# Fitting an antibody to a copper chaperone

The surface this antibody covered, on a copper chaperone from Bacillota, consisted of two helices and their adjoining loops, with methionines and cysteines clustered at one end. Every structure and binding outcome described here was computed, not measured.

Target sequence: MVKTILKIEGMMCGMCESHINAAIRKHFDVKKVKSSHKKGQTVIVSYEKIDTRALKKVIDETGYTLKSVEQSEDE

Starting antibody Fv: VH: QVQLVQSGAEVKKPGASVKVSCKAFGYTFTDNVMHWVRQAPGQGLEWVGWINPDSDYKRYAQKFQGRVTMTRDTSISTAYMELSRLRSDDTAVYYCARAEYSLPFAYPSWGQGTMVTVSS VL: DIQMTQSPSSVSASVGDRVTIACQASQYIYDFLNWYQQRPGKAPQLLIYKATNLHSGVPSRFSGSGSGTDFTLTINSLQPEDFATYYCQQFLFIPFTFGGGTKLEIK

Folding the sequences together gives this model.
């Protein structure tokens, strides 16, 4: 399992959270995705590591800005 | 009641720049995202970009990147769109459009439009 | 970019008719789609947001349906004030593209 934490600028409300979740699910095979506009954060749980360049491209296409990516692997 | 009042019509030559203003009334200007949308004569609608007047966060359609600048002056509740290196196919009515806080991608309020004509 | 294709490009109908307007996205966009009405010489007005939600103050004769790539705006019991051009707009990815419009003419 891989946990990916995105810091994202531009989320203002619950619709922004749903918007980012949908964009991520459209492009990546993920087990869980949860976005918080209050924290400016999206947490992704996936079976495989997600390419950070691909993440940036997808977030940029939504109109938000990806500020940072942190990934960790669990066995 | 929400009202968006835009600056008057402009006639420009190719290569010039234009700056359209949009003054907001009847709501807290910094609470809502402002979008800019244009419409060439007899044609459909085209999204240009958006600005969050609170944070100054902005994004533009790729085709305008490098030619458009969206700004705001929160002290007078006014948003601006500047388009440079104008060409004849930039001739259009330019609208500012206010999104609601919970619906930043839908536009319940629109300015009256500003006609920008680019001709030699 | 996501292309939005509207059909028909124009339609003539009588007061009281039921009219449907189709909008198709070139990619899957879930329900991230809005509908706007534009009367001649006026700015557009929001009708429906997020595919199916009627904007406050819009008459109940308007409704939206669909998800994914295929969307429909329906006007039940057409009224004289419904003479206008109608646009769909996707908002999943920038640029937030509009359809080409459907001009509704009243006989």
């Amino acid at each position: 399992m891989v946990k990916t934490i995105l810091k994202i600028e531009g989320m203002m409300c619950g619709m922004c959270e749903s918007h980012i979740n949908a964009a991520i699910r459209k492009h990546f095979d993920v087990k869980k995705v949860k976005s918080s506009h209050k924290k400016g954060q999206t947490v992704i749980v996936s079976y495989e590591k997600i390419d950070t360049r691909a993440l940036k491209k997808v977030i940029d296409e939504t109109g938000y800005t990806l500020k940072s990516v942190e990934q960790s692997e669990d066995e | 009641q929400v009202q968006l009042v835009q600056s008057g019509a402009e006639v420009k030559k190719p290569g010039a720049s234009v700056k359209v203003s949009c003054k907001a009334f009847g709501y807290t200007f910094t609470d809502n995202v402002m979008h800019w949308v244009r419409q060439a004569p007899g044609q459909g609608l085209e999204w240009v970009g958006w600005i969050n007047p609170d944070s100054d966060y902005k994004r533009y359609a790729q085709k305008f990147q490098g030619r458009v600048t969206m700004t705001r002056d929160t002290s007078i509740s006014t948003a601006y769109m500047e388009l440079s290196r104008l060409r004849s196919d930039d001739t259009a009515v330019y609208y500012c459009a206010r999104a609601e806080y919970s619906l930043p991608f839908a536009y319940p309020s629109w300015g009256q439009g500003t006609m920008v004509t680019v001709s030699s | 970019d996501i292309q939005m294709t509207q059909s028909p490009s124009s339609v003539s109908a009588s007061v009281g008719d039921r009219v449907t307007i189709a909008c198709q996205a070139s990619q899957y966009i879930y329900d991230f789609l809005n509908w706007y009405q534009q009367r001649p010489g006026k700015a557009p007005q929001l009708l429906i947001y997020k595919a199916t939600n009627l904007h406050s103050g819009v008459p109940s004769r308007f409704s939206g349906s669909g998800s994914g790539t295929d969307f429909t705006l329906t006007i039940n019991s057409l009224q004289p004030e419904d003479f206008a051009t109608y646009y769909c707009q996707q908002f999943l990815f920038i640029p937030f593209t509009f359809g080409g419009g459907t001009k509704l003419e009243i006989k």

Numbering runs sequentially along each chain. Antibody residues are marked VH or VL, and unmarked residues belong to the target. Each round started from the parent, the best design so far.

## 1. VL position 94

The first mutation put histidine in place of VL Ile94, which lay against Glu61 and Gly63 and shared a backbone hydrogen bond with Glu61. Predicted binding moved downward, and the parent stayed.

Histidine kept that bond and added one to the Asp60 backbone, but lost Gly63. Nonpolar packing may have mattered more than the extra bond.

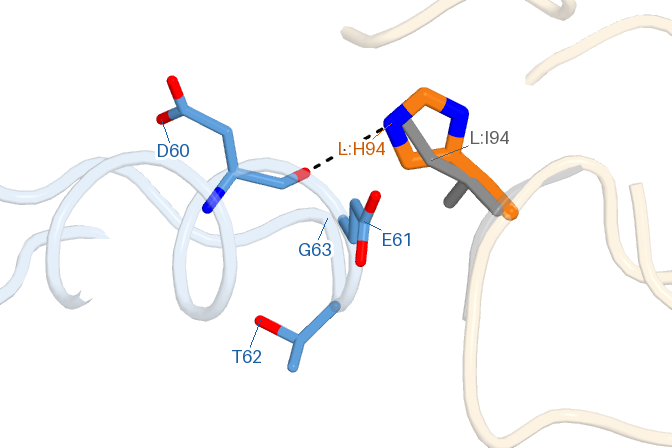
Histidine (orange) in place of VL Ile94 (gray), with target residues Asp60 to Gly63 in blue. Throughout, dashed lines are the polar contacts of just the one model drawn; the text goes by what most predictions agree on, which may be fewer bonds.

## 2. VH positions 57 and 103

Threonine went in place of VH Tyr57, and asparagine in place of VH Leu103. The tyrosine had covered Glu9, Gly10 and Gly63 to Thr65, hydrogen bonding to Gly63 and Thr65; the leucine had touched Met15. With this pair, modelled binding improved, and both were carried forward.

Threonine made no lasting contact, while asparagine still met Met15. Elsewhere, VH Trp50 reached Gly63, VH Pro104 reached Cys16, and the VL Tyr28 backbone bonded to Lys26. The interface may have settled differently, though neither mutation could be credited alone.

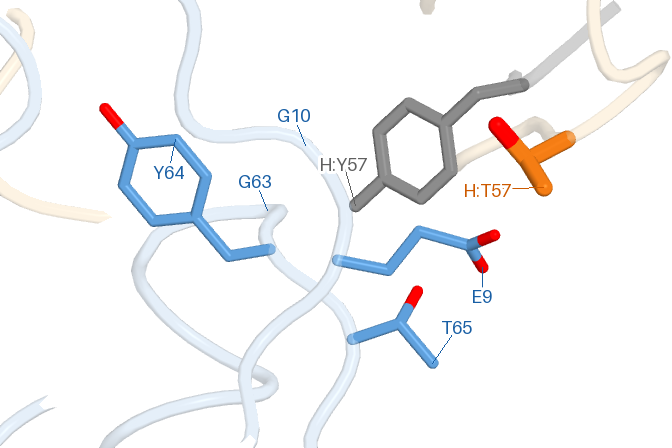
Threonine in place of VH Tyr57, with target Glu9, Gly10 and Gly63 to Thr65.

## 3. VL positions 28, 32 and 49

This round put arginine in place of both VL Tyr28 and VL Tyr49, and proline in place of VL Phe32. The first tyrosine's backbone had bonded to Lys26, the second lacked a stable contact, and the phenylalanine had touched His19 and Ala22. As a result, much predicted affinity was lost, and all three were dropped.

The complex could not be modelled reliably, leaving no contacts to interpret. Proline may have distorted its loop.

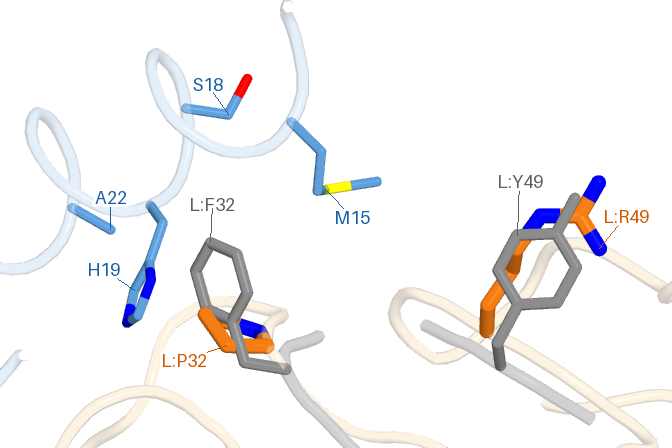
Proline in place of VL Phe32 and arginine in place of VL Tyr49, with target Met15, Ser18, His19 and Ala22.

## 4. VL position 94

Leucine went in place of VL Ile94, which in this parent contacted only Glu61. Computed affinity improved over the parent, and leucine was kept.

It preserved the backbone bond and touched both Glu61 and Gly63, probably because its different branching fitted better. VL Phe32 also gained Ser18, although VH Arg59 lost a salt bridge to Asp60.

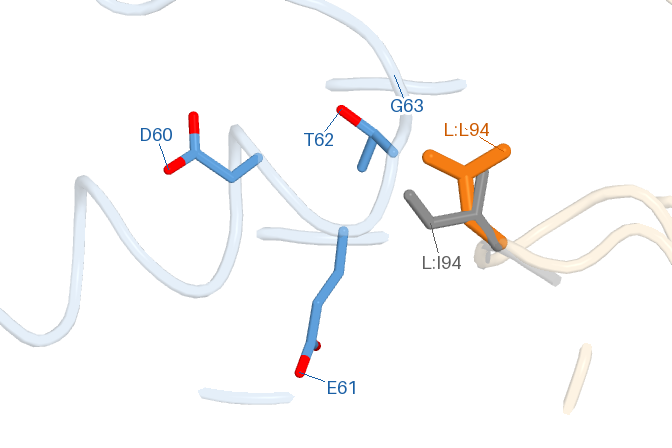
Leucine in place of VL Ile94, with target Asp60 to Gly63.

## 5. VL position 94

Next came asparagine in place of VL Leu94, the residue against Glu61 and Gly63. Predicted binding turned sharply downward, so leucine stayed.

Asparagine held Glu61 but not Gly63. Being similar in size but polar, it pointed to a need for hydrocarbon here.

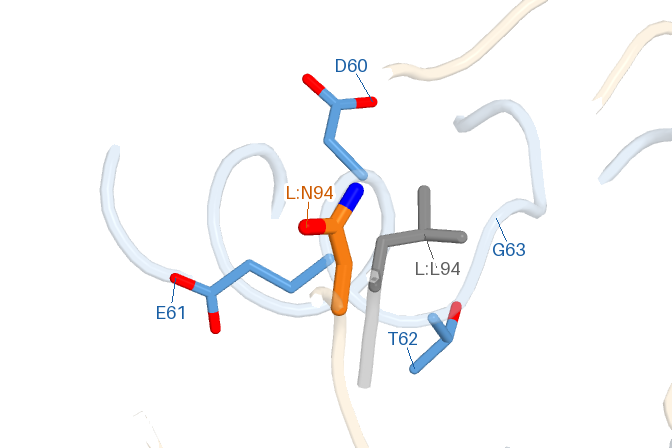
Asparagine in place of VL Leu94, with target Asp60 to Gly63.

## 6. VH positions 59 and 102, VL position 93

Asparagine went in place of VH Arg59, phenylalanine in place of VH Ser102, and histidine in place of VL Phe93. The arginine had engaged Gly63 to Thr65, the serine had grazed Cys13 and Met15, and VL Phe93 had spanned both helices. With these mutations, modelled binding suffered, and none was kept.

Histidine hydrogen bonded to Lys26, His27 and Thr62, but asparagine lost arginine's bonds to Tyr64 and Thr65, and the new phenylalanine hardly reached the target. The lost bonds or the more polar ring could have been responsible.

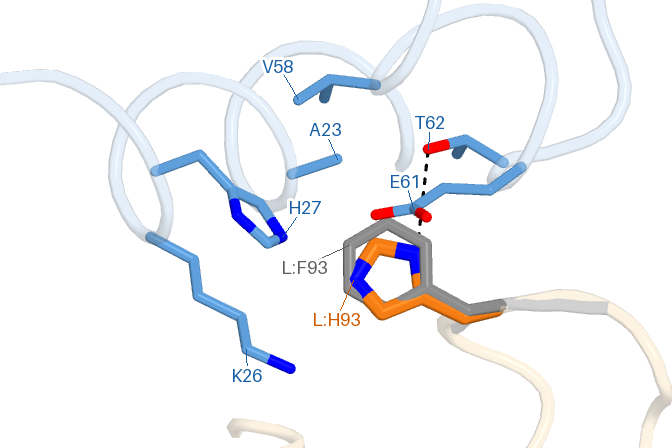
Histidine in place of VL Phe93, with target Ala23, Lys26, His27, Glu61 and Thr62.

## 7. VL position 92

Phenylalanine went in place of VL Leu92, which touched Ala23 and Lys26 and bonded through its backbone to His19. Predicted affinity was neither gained nor lost as a result, and the parent stood.

The ring added packing against His19 and Ala22, but VL Tyr30 lost its bond to Ala22 and VL Phe93 lost Lys26. Gains and losses may have cancelled.

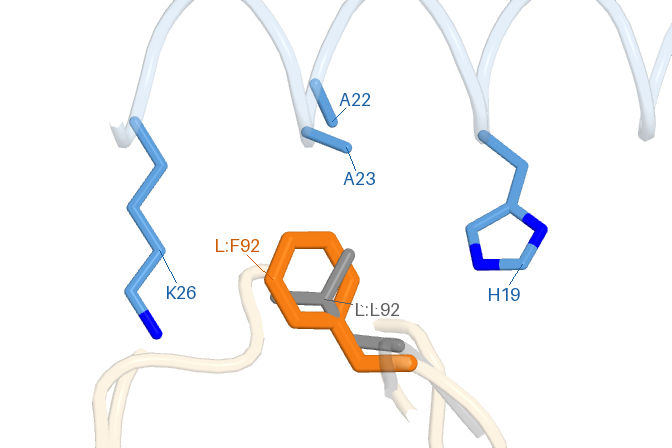
Phenylalanine in place of VL Leu92, with target His19, Ala22, Ala23 and Lys26.

## 8. VH position 103

Aspartate went in place of VH Asn103, which now only brushed Cys13 and Met15. Computed affinity declined steeply from the parent, and asparagine remained.

Aspartate made the same faint contacts, and the loss of VL Tyr28's bond to Lys26 hardly explained such a drop. Negative charge may have been costly near these sulfur-containing side chains.

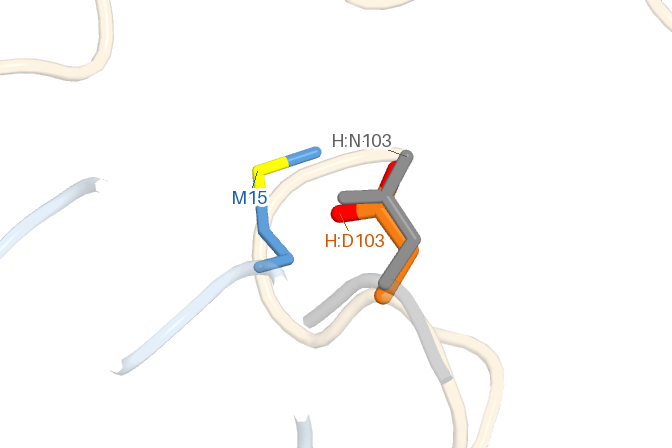
Aspartate in place of VH Asn103, with target Met15.

## 9. VL positions 30 and 92

This round put phenylalanine in place of VL Tyr30 and aspartate in place of VL Leu92. The tyrosine had rested on Ala22 and Lys26 and bonded to their backbones; the leucine had covered Ala23 and Lys26. The predicted direction for binding was downward, and both were discarded.

Phenylalanine kept the packing without the bonds. Aspartate formed a salt bridge with Lys26 but gave up leucine's packing, plausibly a poor trade, though it was not tested alone.

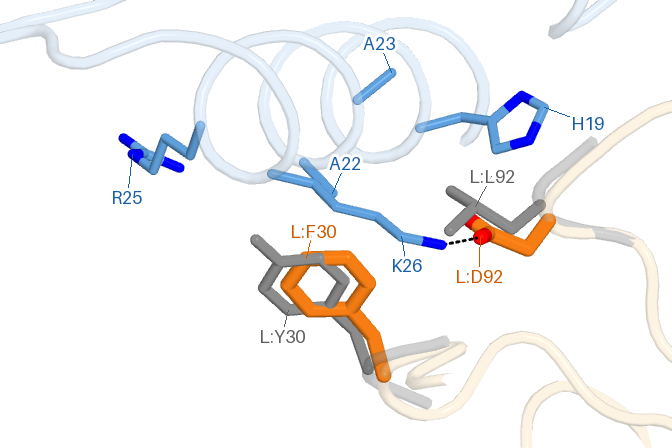
Phenylalanine in place of VL Tyr30 and aspartate in place of VL Leu92, with target His19, Ala22, Ala23 and Lys26.

## 10. VH position 59, VL position 93

Phenylalanine went in place of VH Arg59, which bonded to Tyr64 and Thr65, and tyrosine in place of VL Phe93, which touched Ala23, Lys26, His27, Glu61 and Thr62. For this pair, modelled binding suffered, leaving the parent unchanged.

The new phenylalanine touched only Gly63, while tyrosine bonded to His27 but lost Ala23. As in round 6, removing arginine's hydrogen bonds was a possible cause.

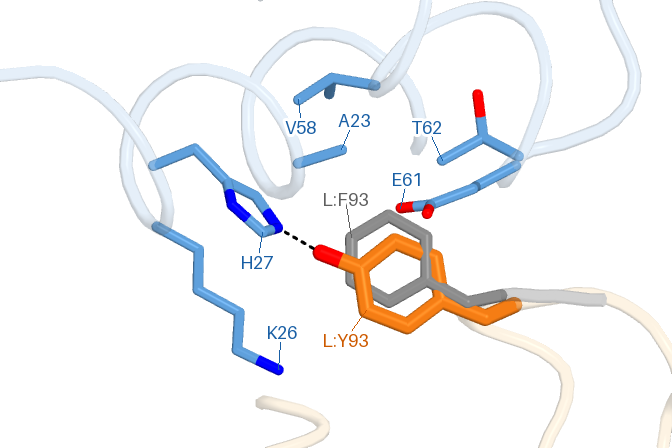
Tyrosine in place of VL Phe93, with target Ala23, Lys26, His27, Glu61 and Thr62.

## 11. VL position 30

Alanine went in place of VL Tyr30, the ring over Ala22 and Lys26. The mutation cost predicted affinity and was dropped.

Alanine scarcely reached Ala22, and VL Tyr28 and VL Leu92 both lost contacts with Lys26. The ring probably helped hold that lysine in position.

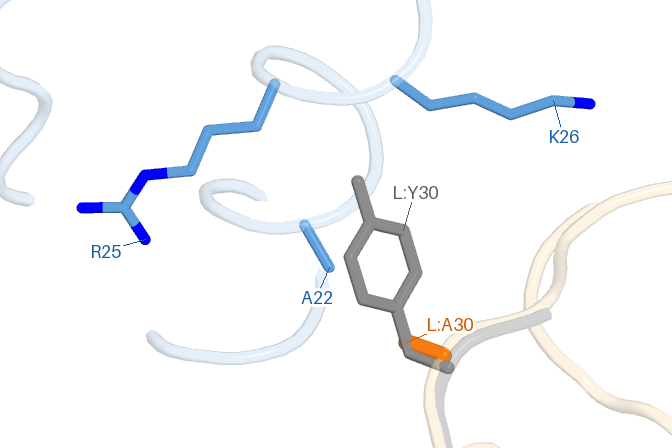
Alanine in place of VL Tyr30, with target Ala22, Arg25 and Lys26.

## 12. VH positions 101 and 105, VL position 49

Aspartate went in place of both VH Tyr101 and VL Tyr49, and isoleucine in place of VH Phe105. The first tyrosine had skimmed Met12 and Cys13, the second had no regular partner, and the phenylalanine had pressed against His19 and Tyr64. Computed affinity fell far below the parent's, and none was retained.

Isoleucine only brushed His19, and neither aspartate made a firm contact. Lost aromatic packing and added charge may both have contributed.

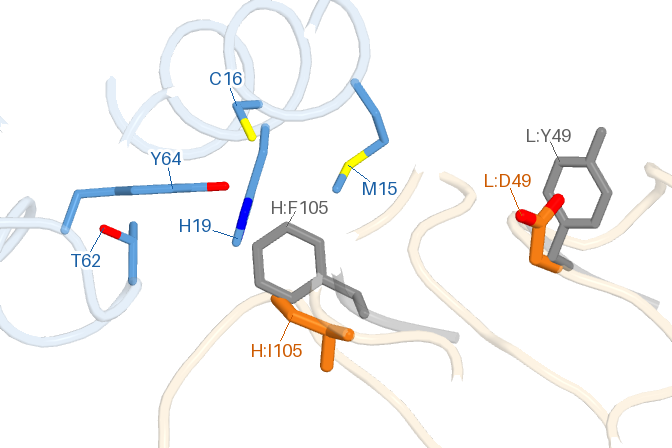
Isoleucine in place of VH Phe105 and aspartate in place of VL Tyr49, with target Met15, His19 and Tyr64.

## 13. VH position 104

Glutamate went in place of VH Pro104, which sat against Cys16. Predicted binding went steeply downward, so proline stayed.

Glutamate still touched Cys16, though VL Leu94 lost its packing against Glu61. The contacts explained little; a looser loop or a partly buried charge was plausible.

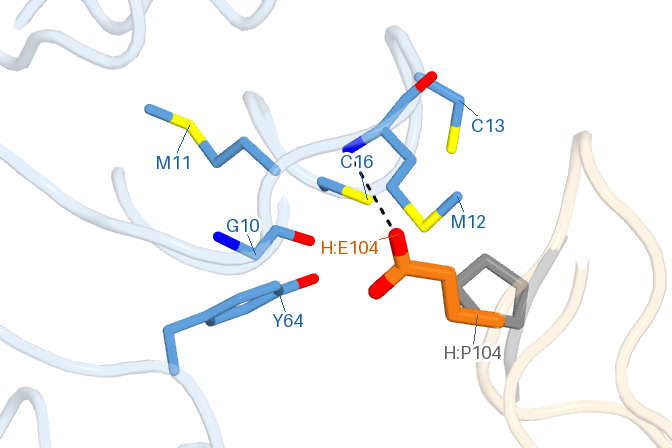
Glutamate in place of VH Pro104, with target Met12, Cys13, Cys16 and Tyr64.

## 14. VL position 94

Histidine went in place of VL Leu94, which covered Glu61 and Gly63. Here modelled binding suffered greatly, and leucine remained.

As in round 1, histidine bonded to the Asp60 backbone and lost Gly63, again suggesting that an aliphatic side chain suited this spot.

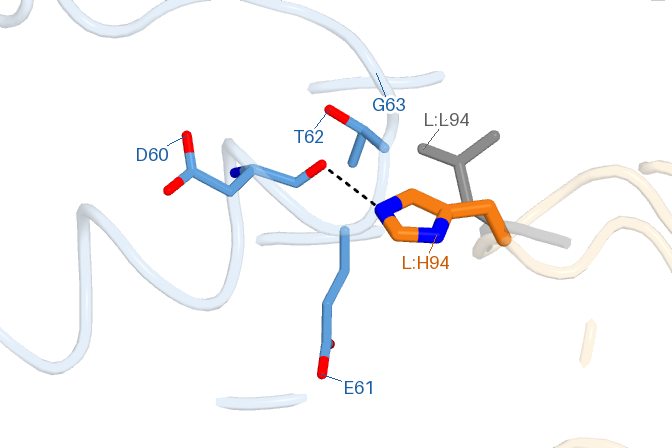
Histidine in place of VL Leu94, with target Asp60 to Gly63.

## 15. VH position 101, VL positions 30 and 92

Isoleucine went in place of VH Tyr101, and phenylalanine in place of both VL Tyr30 and VL Leu92. The VH tyrosine had grazed Met12 and Cys13, while the VL pair had engaged His19, Ala22, Ala23 and Lys26. The result was a gain in predicted affinity, and all three were kept.

Isoleucine gathered around Met12 with VH Val33 and VH Trp50, and the two new rings covered the helix from His19 to Lys26. VL Phe92 alone had been neutral, so the gain probably involved the other mutations or the combination.

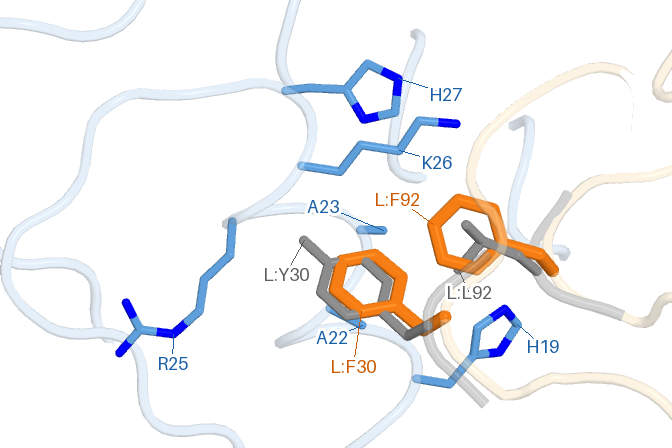
Phenylalanine in place of VL Tyr30 and VL Leu92, with target His19, Ala22, Ala23 and Lys26.

## What this target wants

The best design came from round 15 and was predicted to bind far better than the start. It carried VH Thr57, VH Ile101, VH Asn103, VL Phe30, VL Phe92 and VL Leu94.

Final sequence: VH: QVQLVQSGAEVKKPGASVKVSCKAFGYTFTDNVMHWVRQAPGQGLEWVGWINPDSDTKRYAQKFQGRVTMTRDTSISTAYMELSRLRSDDTAVYYCARAEISNPFAYPSWGQGTMVTVSS VL: DIQMTQSPSSVSASVGDRVTIACQASQYIFDFLNWYQQRPGKAPQLLIYKATNLHSGVPSRFSGSGSGTDFTLTINSLQPEDFATYYCQQFFFLPFTFGGGTKLEIK

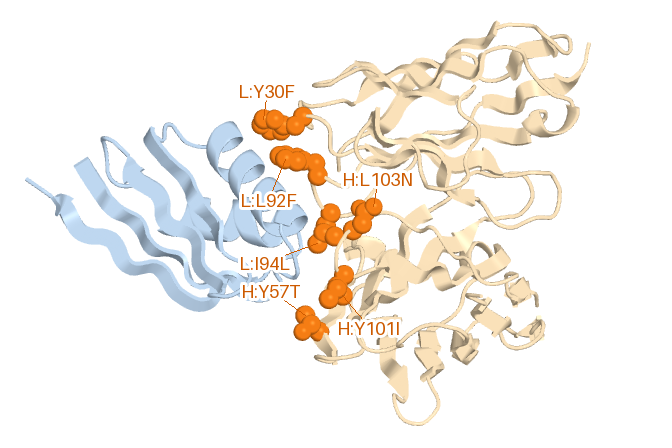
The final complex, with the target pale blue, the antibody pale orange and the mutated side chains as orange spheres.

The predictions favored leucine at VL 94, against Glu61 and Gly63, and an aromatic ring at VL 30, over Ala22 and Lys26. VL 92 accepted leucine or phenylalanine. Phenylalanines at VL 32, VL 91, VL 93 and VH 105, hydrophobic side chains around Met12, and the hydrogen bonds of VH Arg59 carried much of the remaining interface, although none was tested in isolation.

The predictions also favored keeping VH Pro104, and avoiding acidic residues at VH 103 and VH 104, polar side chains at VL 94, and new polar contacts bought at the expense of nonpolar packing.